A tryptophan, with two arginines beside it on the same strand, marks the site where a 71-residue minibinder meets its target, a bacterial AraC-like ligand binding domain-containing protein.

Target sequence: MNKIDFKTFEREALASGHDEALERRWEPNSQQGTHSHPFDAEAVVVQGEMWLTCKGTTRHLLPGDTFTLERGELHEERYGPVGATYWVARRNAVKREQGASTPDEKSVL

Starting binder: NRFLRLLARYGFLNGLESMSARALAMSRREKERFLRDLRETLREDGGRMSQTDRNMAEDMIAYFEWKLREQ

Computed backbone of the complex, before any changes:
């Protein structure tokens, strides 16, 4: 992964069918216990370091390393002594059904 | 800090507790209360929360919304 900025990462993520892309920063030595998310995630570490544990296997992730998490996959995270930043592309759960489409321009309210 | 006090009230201690294990112990009503309190804290206090705490709150909101939908 060379010469990528967040805007390029976001454009490519959206073009490949992800619903959103985010930059997430984590403070030094922070931890997040075992949890899961309602979305699929594909991420790349861009600064600092982190440890990701899934199903008893811990990966040490450095800038340039990628990780993926499927919807509902249990994991936990630890962040190093300088914290970490990663960029993440998410694919959300099935879109919530809203009623009819937005009313025509003639709706005045 | 308001967010950490909220977590402690519901049994989440500074990100060291497993969220999945705690959620299994919570009734539907407790989850709904926690979700409401969490949204309110993020809305009212988010500008004063650390980035890590904001990340945790947002992740917890998504998680509990998901678990309440499954019931």
């Amino acid at each position: 992964m060379n010469k990528i900025d967040f805007k390029t990462f976001e454009r490519e993520a959206l073009a490949s069918g992800h619903d959103e892309a985010l930059e997430r920063r984590w403070e030094p030595n922070s931890q997040q216990g075992t949890h899961s998310h309602p979305f699929d995630a594909e991420a790349v570490v861009v600064q600092g370091e982190m440890w990701l544990t899934c199903k008893g296997t811990t990966r040490h992730l450095l800038p340039g390393d990628t990780f993926t998490l499927e919807r509902g996959e249990l994991h936990e995270e630890r962040y190093g002594p300088v914290g970490a930043t990663y960029w993440v592309a998410r694919r959300n759960a099935v879109k919530r059904e809203q009623g009819a489409s937005t009313p025509d321009e003639k709706s005045v309210l | 800090n308001r967010f950490l006090r909220l977590l402690a009230r519901y049994g989440f201690l500074n990100g060291l507790e497993s969220m999945s294990a705690r959620a299994l112990a919570m009734s539907r009503r407790e989850k709904e209360r926690f979700l409401r309190d969490l949204r309110e804290t993020l809305r009212e206090d988010g500008g004063r929360m650390s980035q890590t705490d904001r990340n945790m709150a947002e992740d917890m909101i998504a998680y509990f919304e998901w678990k309440l939908r499954e019931q």

All structures and effects described here come from computational prediction, not from measurement. Every swap is made in the binder and compared with the best design so far, initially the starting one.

## E58L

Q: E58, on binder helix 4, only grazes target R24. With E58L, is the predicted complex more or less stable?

A: Less stable, with no reliable pose. Leucine may forfeit an attraction between opposite charges.

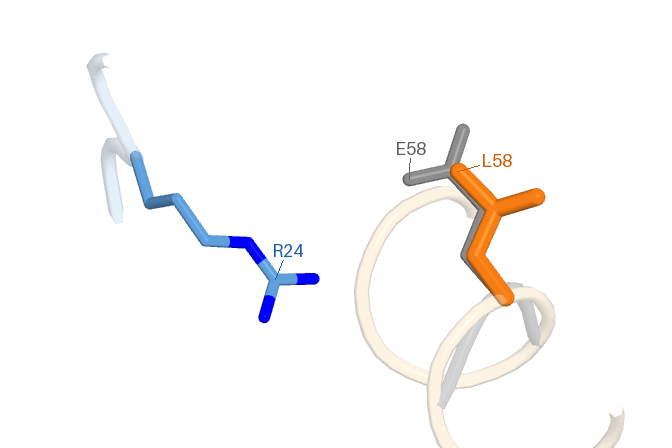
E58L near target R24, with the old side chain gray, the new one orange and target residues blue. Only one of the repeated predictions is pictured each time, with dashes for its possible hydrogen bonds; the text counts only contacts that most of the models share.

## Y63S

Q: Y63, also on helix 4, brushes target S36. Is the Y63S candidate expected to bind more tightly?

A: No, predicted binding is weaker, and the binder's placement is uncertain. So faint a contact does not explain the loss.

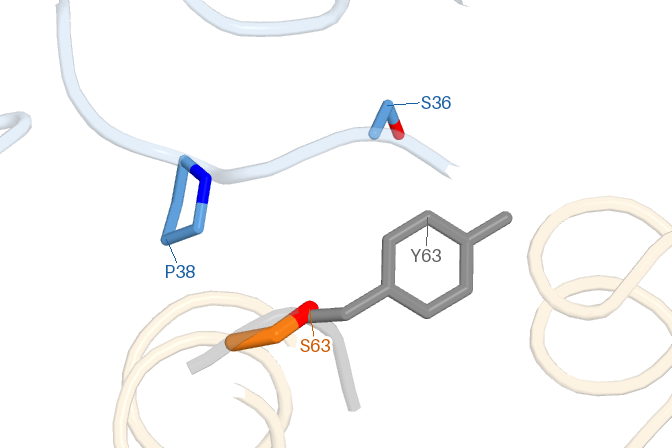
Y63S beside target S36 and P38.

## N55E

Q: N55, on helix 4, lies against target R24 and W26 and hydrogen-bonds to R24 and the R25 backbone. Does N55E strengthen modelled binding?

A: No, modelled binding weakens, and no dependable pose emerges. Glutamate is longer and lacks the amide's hydrogen-bond donor, which may spoil the fit.

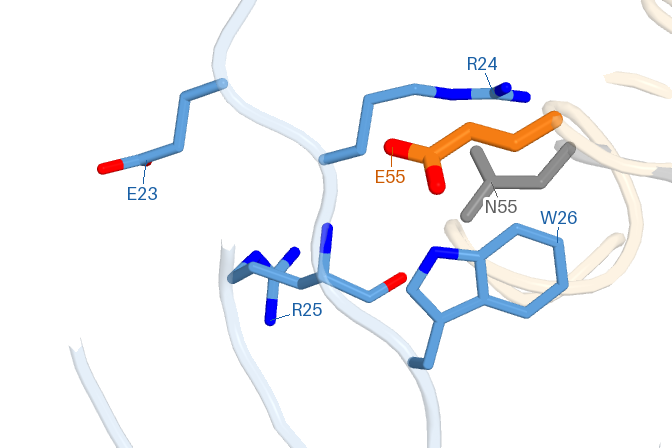
N55E with target R24, R25 and W26.

## N55Q

Q: N55Q lengthens the amide side chain that meets target R24 to W26. Does this candidate lose predicted affinity?

A: Yes, computed affinity falls, and the pose is unresolved. The extra carbon probably carries the amide past its backbone partner.

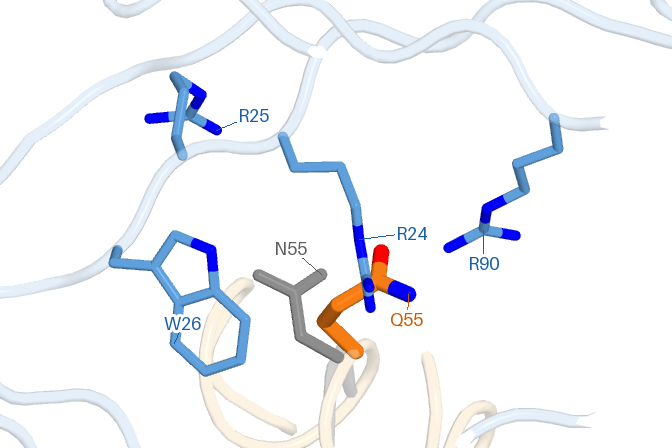
N55Q with target R24, R25, W26 and R90.

## M19Q

Q: M19, on binder helix 2, rests on target H35. Would M19Q make the modelled complex more or less stable?

A: Far more stable, making this the best design so far. Q19 keeps the H35 contact and gains a backbone-to-backbone hydrogen bond with target T34. A polar side chain plausibly settles better against this polar loop.

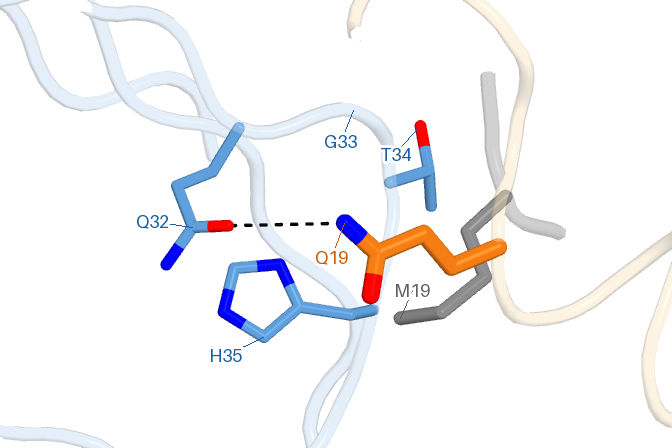
M19Q alongside target Q32 to H35.

## L16E

Q: L16, in a binder loop, lightly touches target Q31. Is the L16E candidate predicted to bind more tightly?

A: No, it is expected to bind more weakly. E16 finds no consistent partner. Binder T52 gains a hydrogen bond to target S30, while binder W66 loses target G72. An unpaired charge at the rim may be unhelpful.

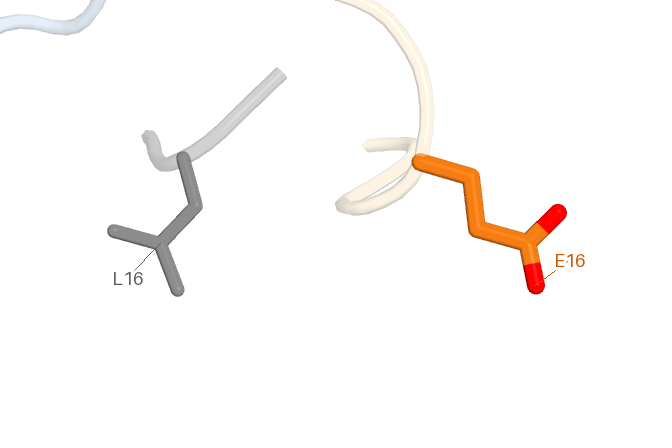
The L16E swap in close-up.

## N55M

Q: N55M puts methionine where asparagine hydrogen-bonds to target R24 and R25. Does stronger predicted binding result?

A: No, predicted binding weakens sharply, with no trustworthy placement. A nonpolar side chain presumably cannot stand in for the amide's hydrogen bonding.

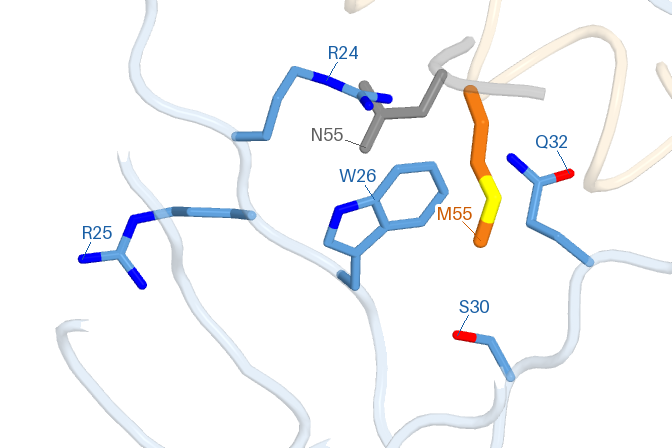
N55M among target R24, R25, W26, S30 and Q32.

## N55Q with Q19 present

Q: Binder N55 still meets target R24 to W26. With Q19 in place, does N55Q cost computed affinity?

A: Yes, a great deal, and the pose is uncertain. The gain at the target's loop apparently cannot offset a poor fit at its strand.

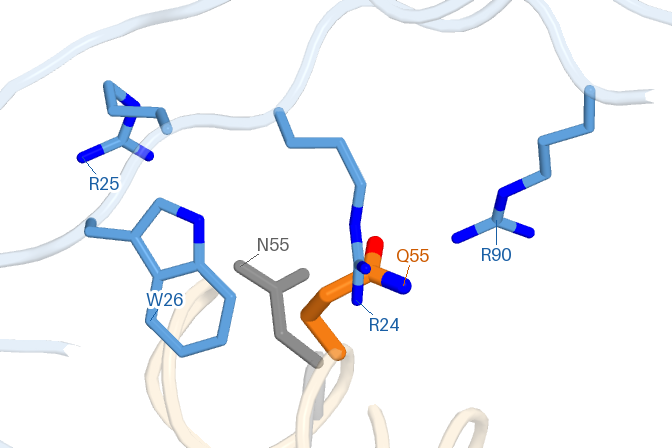
N55Q near target R24, R25, W26 and R90.

## S20Y

Q: S20, on helix 2, shares a backbone hydrogen bond with target T34. If S20Y goes in, is the predicted complex more or less stable?

A: More stable, and the swap is kept. The binder shifts, and Y20 retains that bond while lying against target T34 and L74. The ring likely covers nonpolar surface that serine cannot reach.

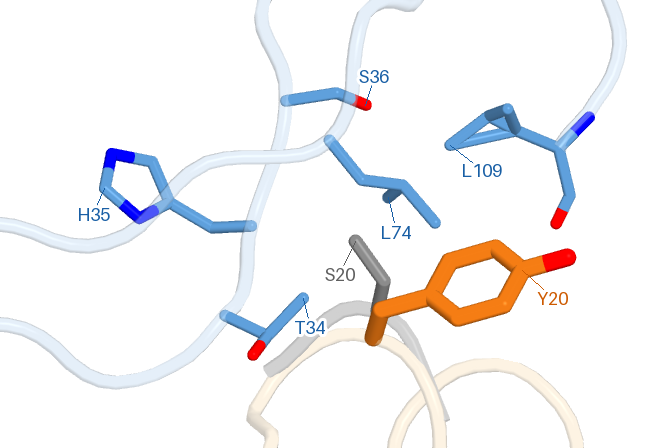
S20Y with target T34, H35, S36 and L74.

## N55W

Q: Binder N55 now presses on target R24 and W26 and hydrogen-bonds to the R25 backbone. Does the N55W candidate bind more tightly in the model?

A: No, modelled binding is far weaker, without a clear pose. Tryptophan is probably too bulky for this close approach.

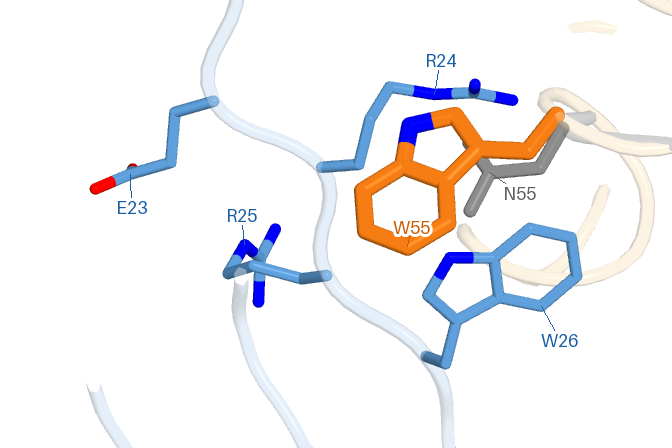
N55W beside target E23 to W26.

## Q19M

Q: Binder Q19 now hydrogen-bonds to target Q32, besides meeting T34 and H35. Does restoring methionine with Q19M bring stronger predicted binding?

A: No, predicted binding drops steeply, and the binder has no settled position. Methionine cannot reproduce the amide's bond to Q32, which may contribute.

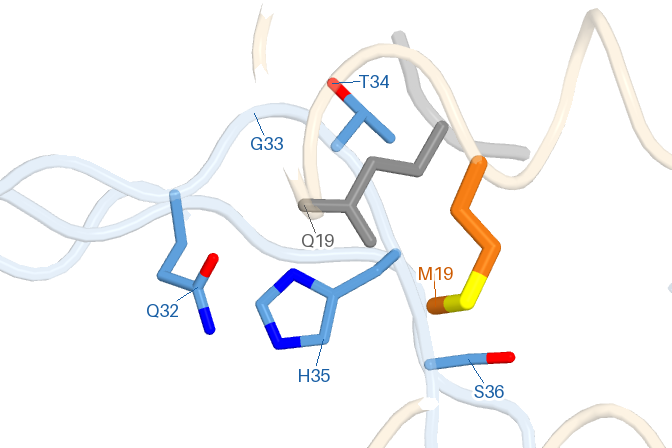
Q19M alongside target Q32 to S36.

## W66I

Q: W66, on helix 4, spreads across target loop residues H37, P38, R71 and G72. Does the W66I candidate lose modelled affinity?

A: Yes, the predicted loss is large, and no reliable pose remains. Isoleucine likely lacks the breadth to bridge both loops.

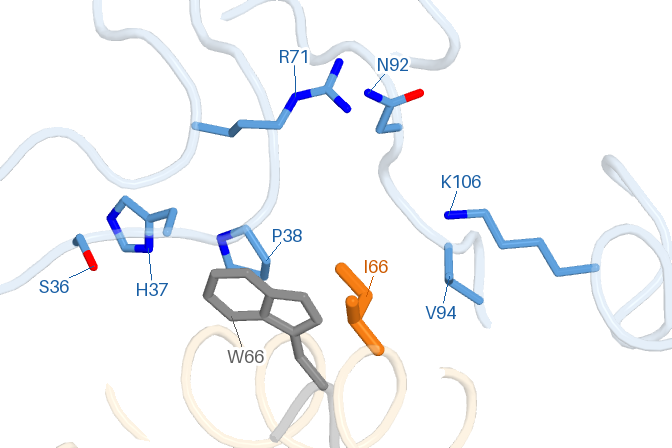
W66I with target H37, P38 and R71.

## D59N

Q: D59, on helix 4, forms a salt bridge with target R24 and touches H37. Would D59N leave the computed complex more or less stable?

A: Far less stable, with its arrangement in doubt. Asparagine is similar in size but neutral, suggesting that the charge matters.

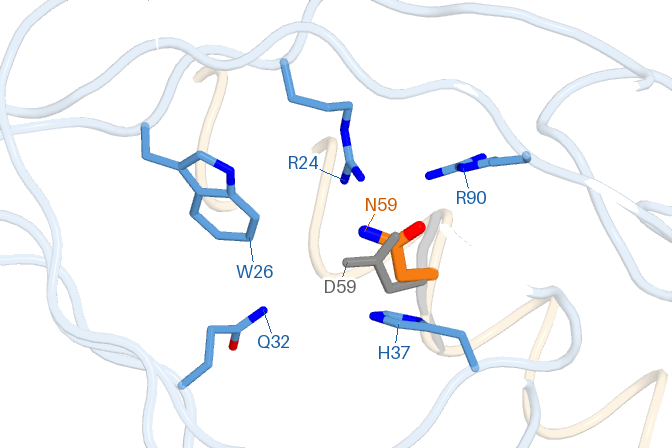
D59N among target R24, W26, Q32 and H37.

## Y20H

Q: Binder Y20 covers target T34 and L74 and bonds to the T34 backbone. Is the Y20H candidate expected to bind more tightly?

A: No, predicted binding is essentially unchanged, so tyrosine stays. H20 makes the same contacts in a shifted pose, and a smaller aromatic ring seems sufficient.

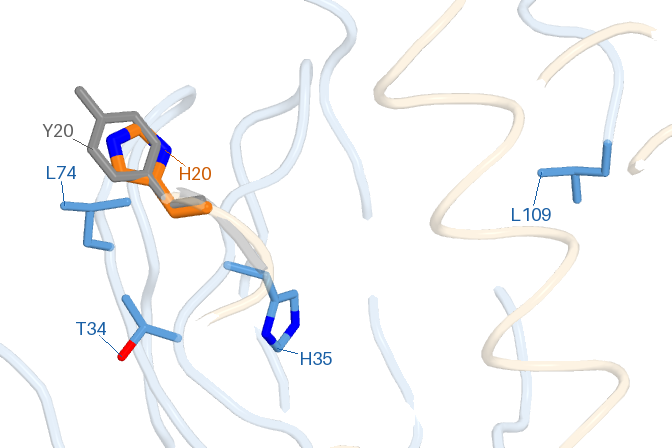
Y20H with target T34, H35 and L74.

## Y20L

Q: Y20L replaces the ring over target T34 and L74 with a branched side chain. Does it strengthen computed binding?

A: No, computed binding weakens. The binder moves, but L20 keeps the same partners, so contacts alone do not explain this. A flat ring may simply fit better.

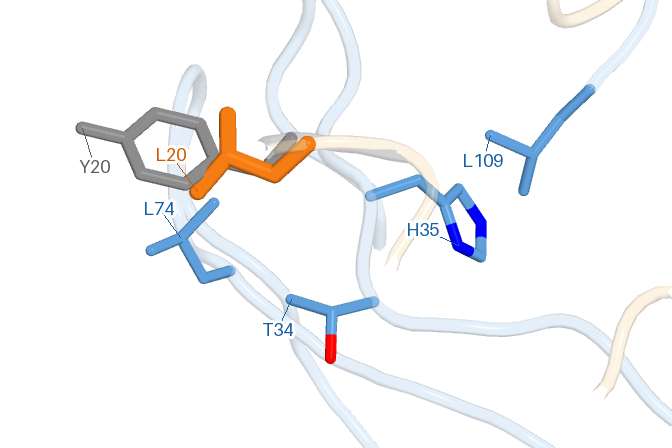
Y20L with target T34, H35 and L74.

## M56I

Q: M56, on helix 4, leans on target Q32. Does the M56I candidate lose predicted affinity?

A: No, it gains predicted affinity and becomes the best design so far. In a shifted pose, I56 reaches target W26 as well as Q32. Binder Q51 also meets target E27, and binder T52 hydrogen-bonds to target S30. The compact, branched side chain may seat the helix more snugly.

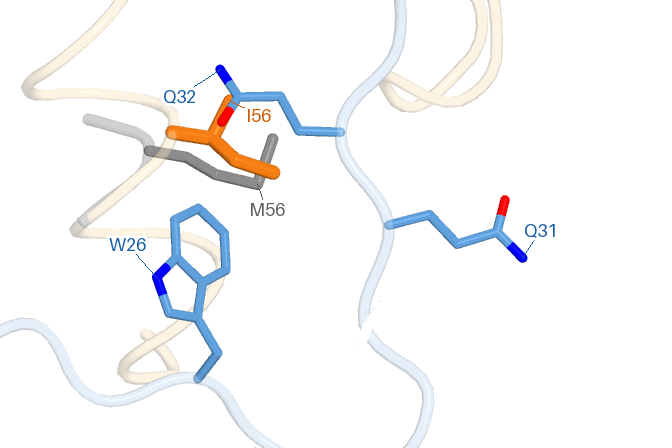
M56I beside target W26, Q31 and Q32.

## D59E

Q: D59E lengthens the acid that pairs with target R24 and touches H37. Is the modelled complex more or less stable?

A: Far less stable. E59 keeps both contacts and adds target W26 and a hydrogen bond to Q32, while binder E58 also pairs with R24. However, binder Q51 and W66 lose their packing against target E27 and R71, respectively, and binder N55 loses its backbone bond to R24. The extra length may unsettle the wider interface despite local gains.

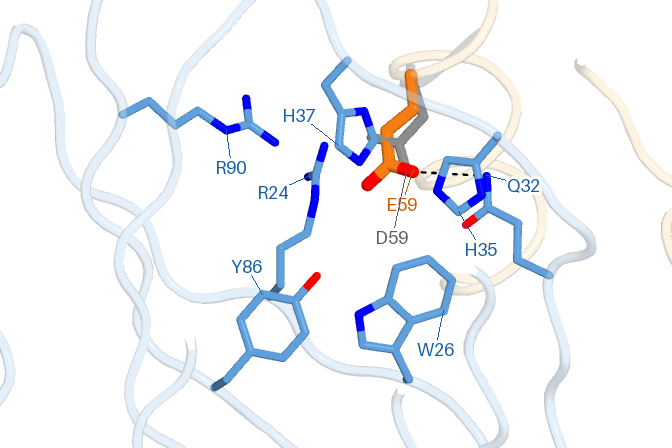
D59E among target R24, W26, Q32 and H37.

## S50N

Q: S50, in a binder loop, just reaches target E27. Is the S50N candidate predicted to bind more tightly?

A: No, modelled binding is about the same, so serine stays. The pose shifts and N50 rests against E27, a contact that apparently adds little.

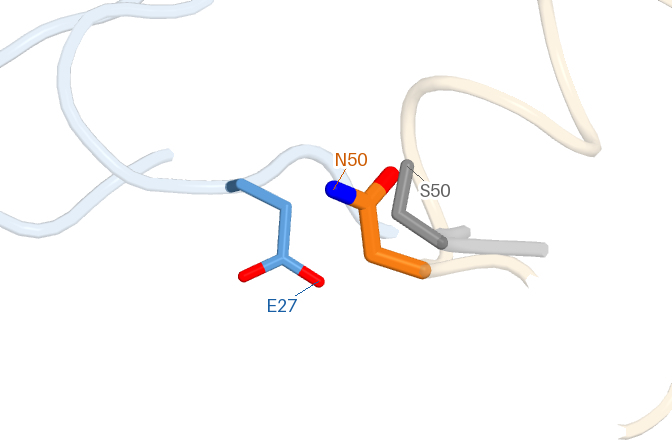
S50N next to target E27.

## What this target wants

The best design overall carries M19Q+S20Y+M56I. Its interface is confidently modelled, and it is predicted to bind far better than the start.

Final binder: NRFLRLLARYGFLNGLESQYARALAMSRREKERFLRDLRETLREDGGRMSQTDRNIAEDMIAYFEWKLREQ

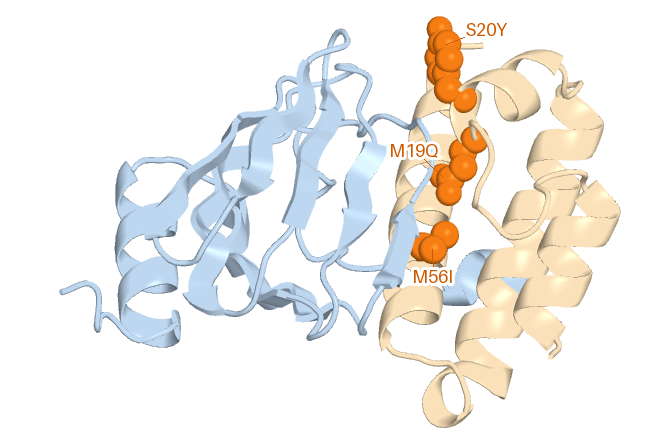
The whole final complex, with the target pale blue, the binder pale orange and the M19Q+S20Y+M56I side chains as orange spheres.

Along the target's R24 to W26 strand, the predictions favor closely sized side chains on binder helix 4: asparagine at 55 to hydrogen-bond with the backbone, a branched hydrophobic residue at 56 against W26, and the short acid aspartate at 59 to pair with R24. Binder Q51 and T52 extend this contact to target E27, though neither is varied here.

At the target's loops, they favor glutamine at binder position 19 beside H35, an aromatic ring at 20 over T34 and L74, and a broad tryptophan at 66 spanning H37, P38, R71 and G72.

The predictions disfavor longer or bulkier residues at binder position 55, a neutral amide or longer acid at 59, methionine at 19, and branched aliphatic replacements for the rings at 20 and 66. Light contact does not make a position free to change, since L16E, E58L and Y63S all lower expected affinity.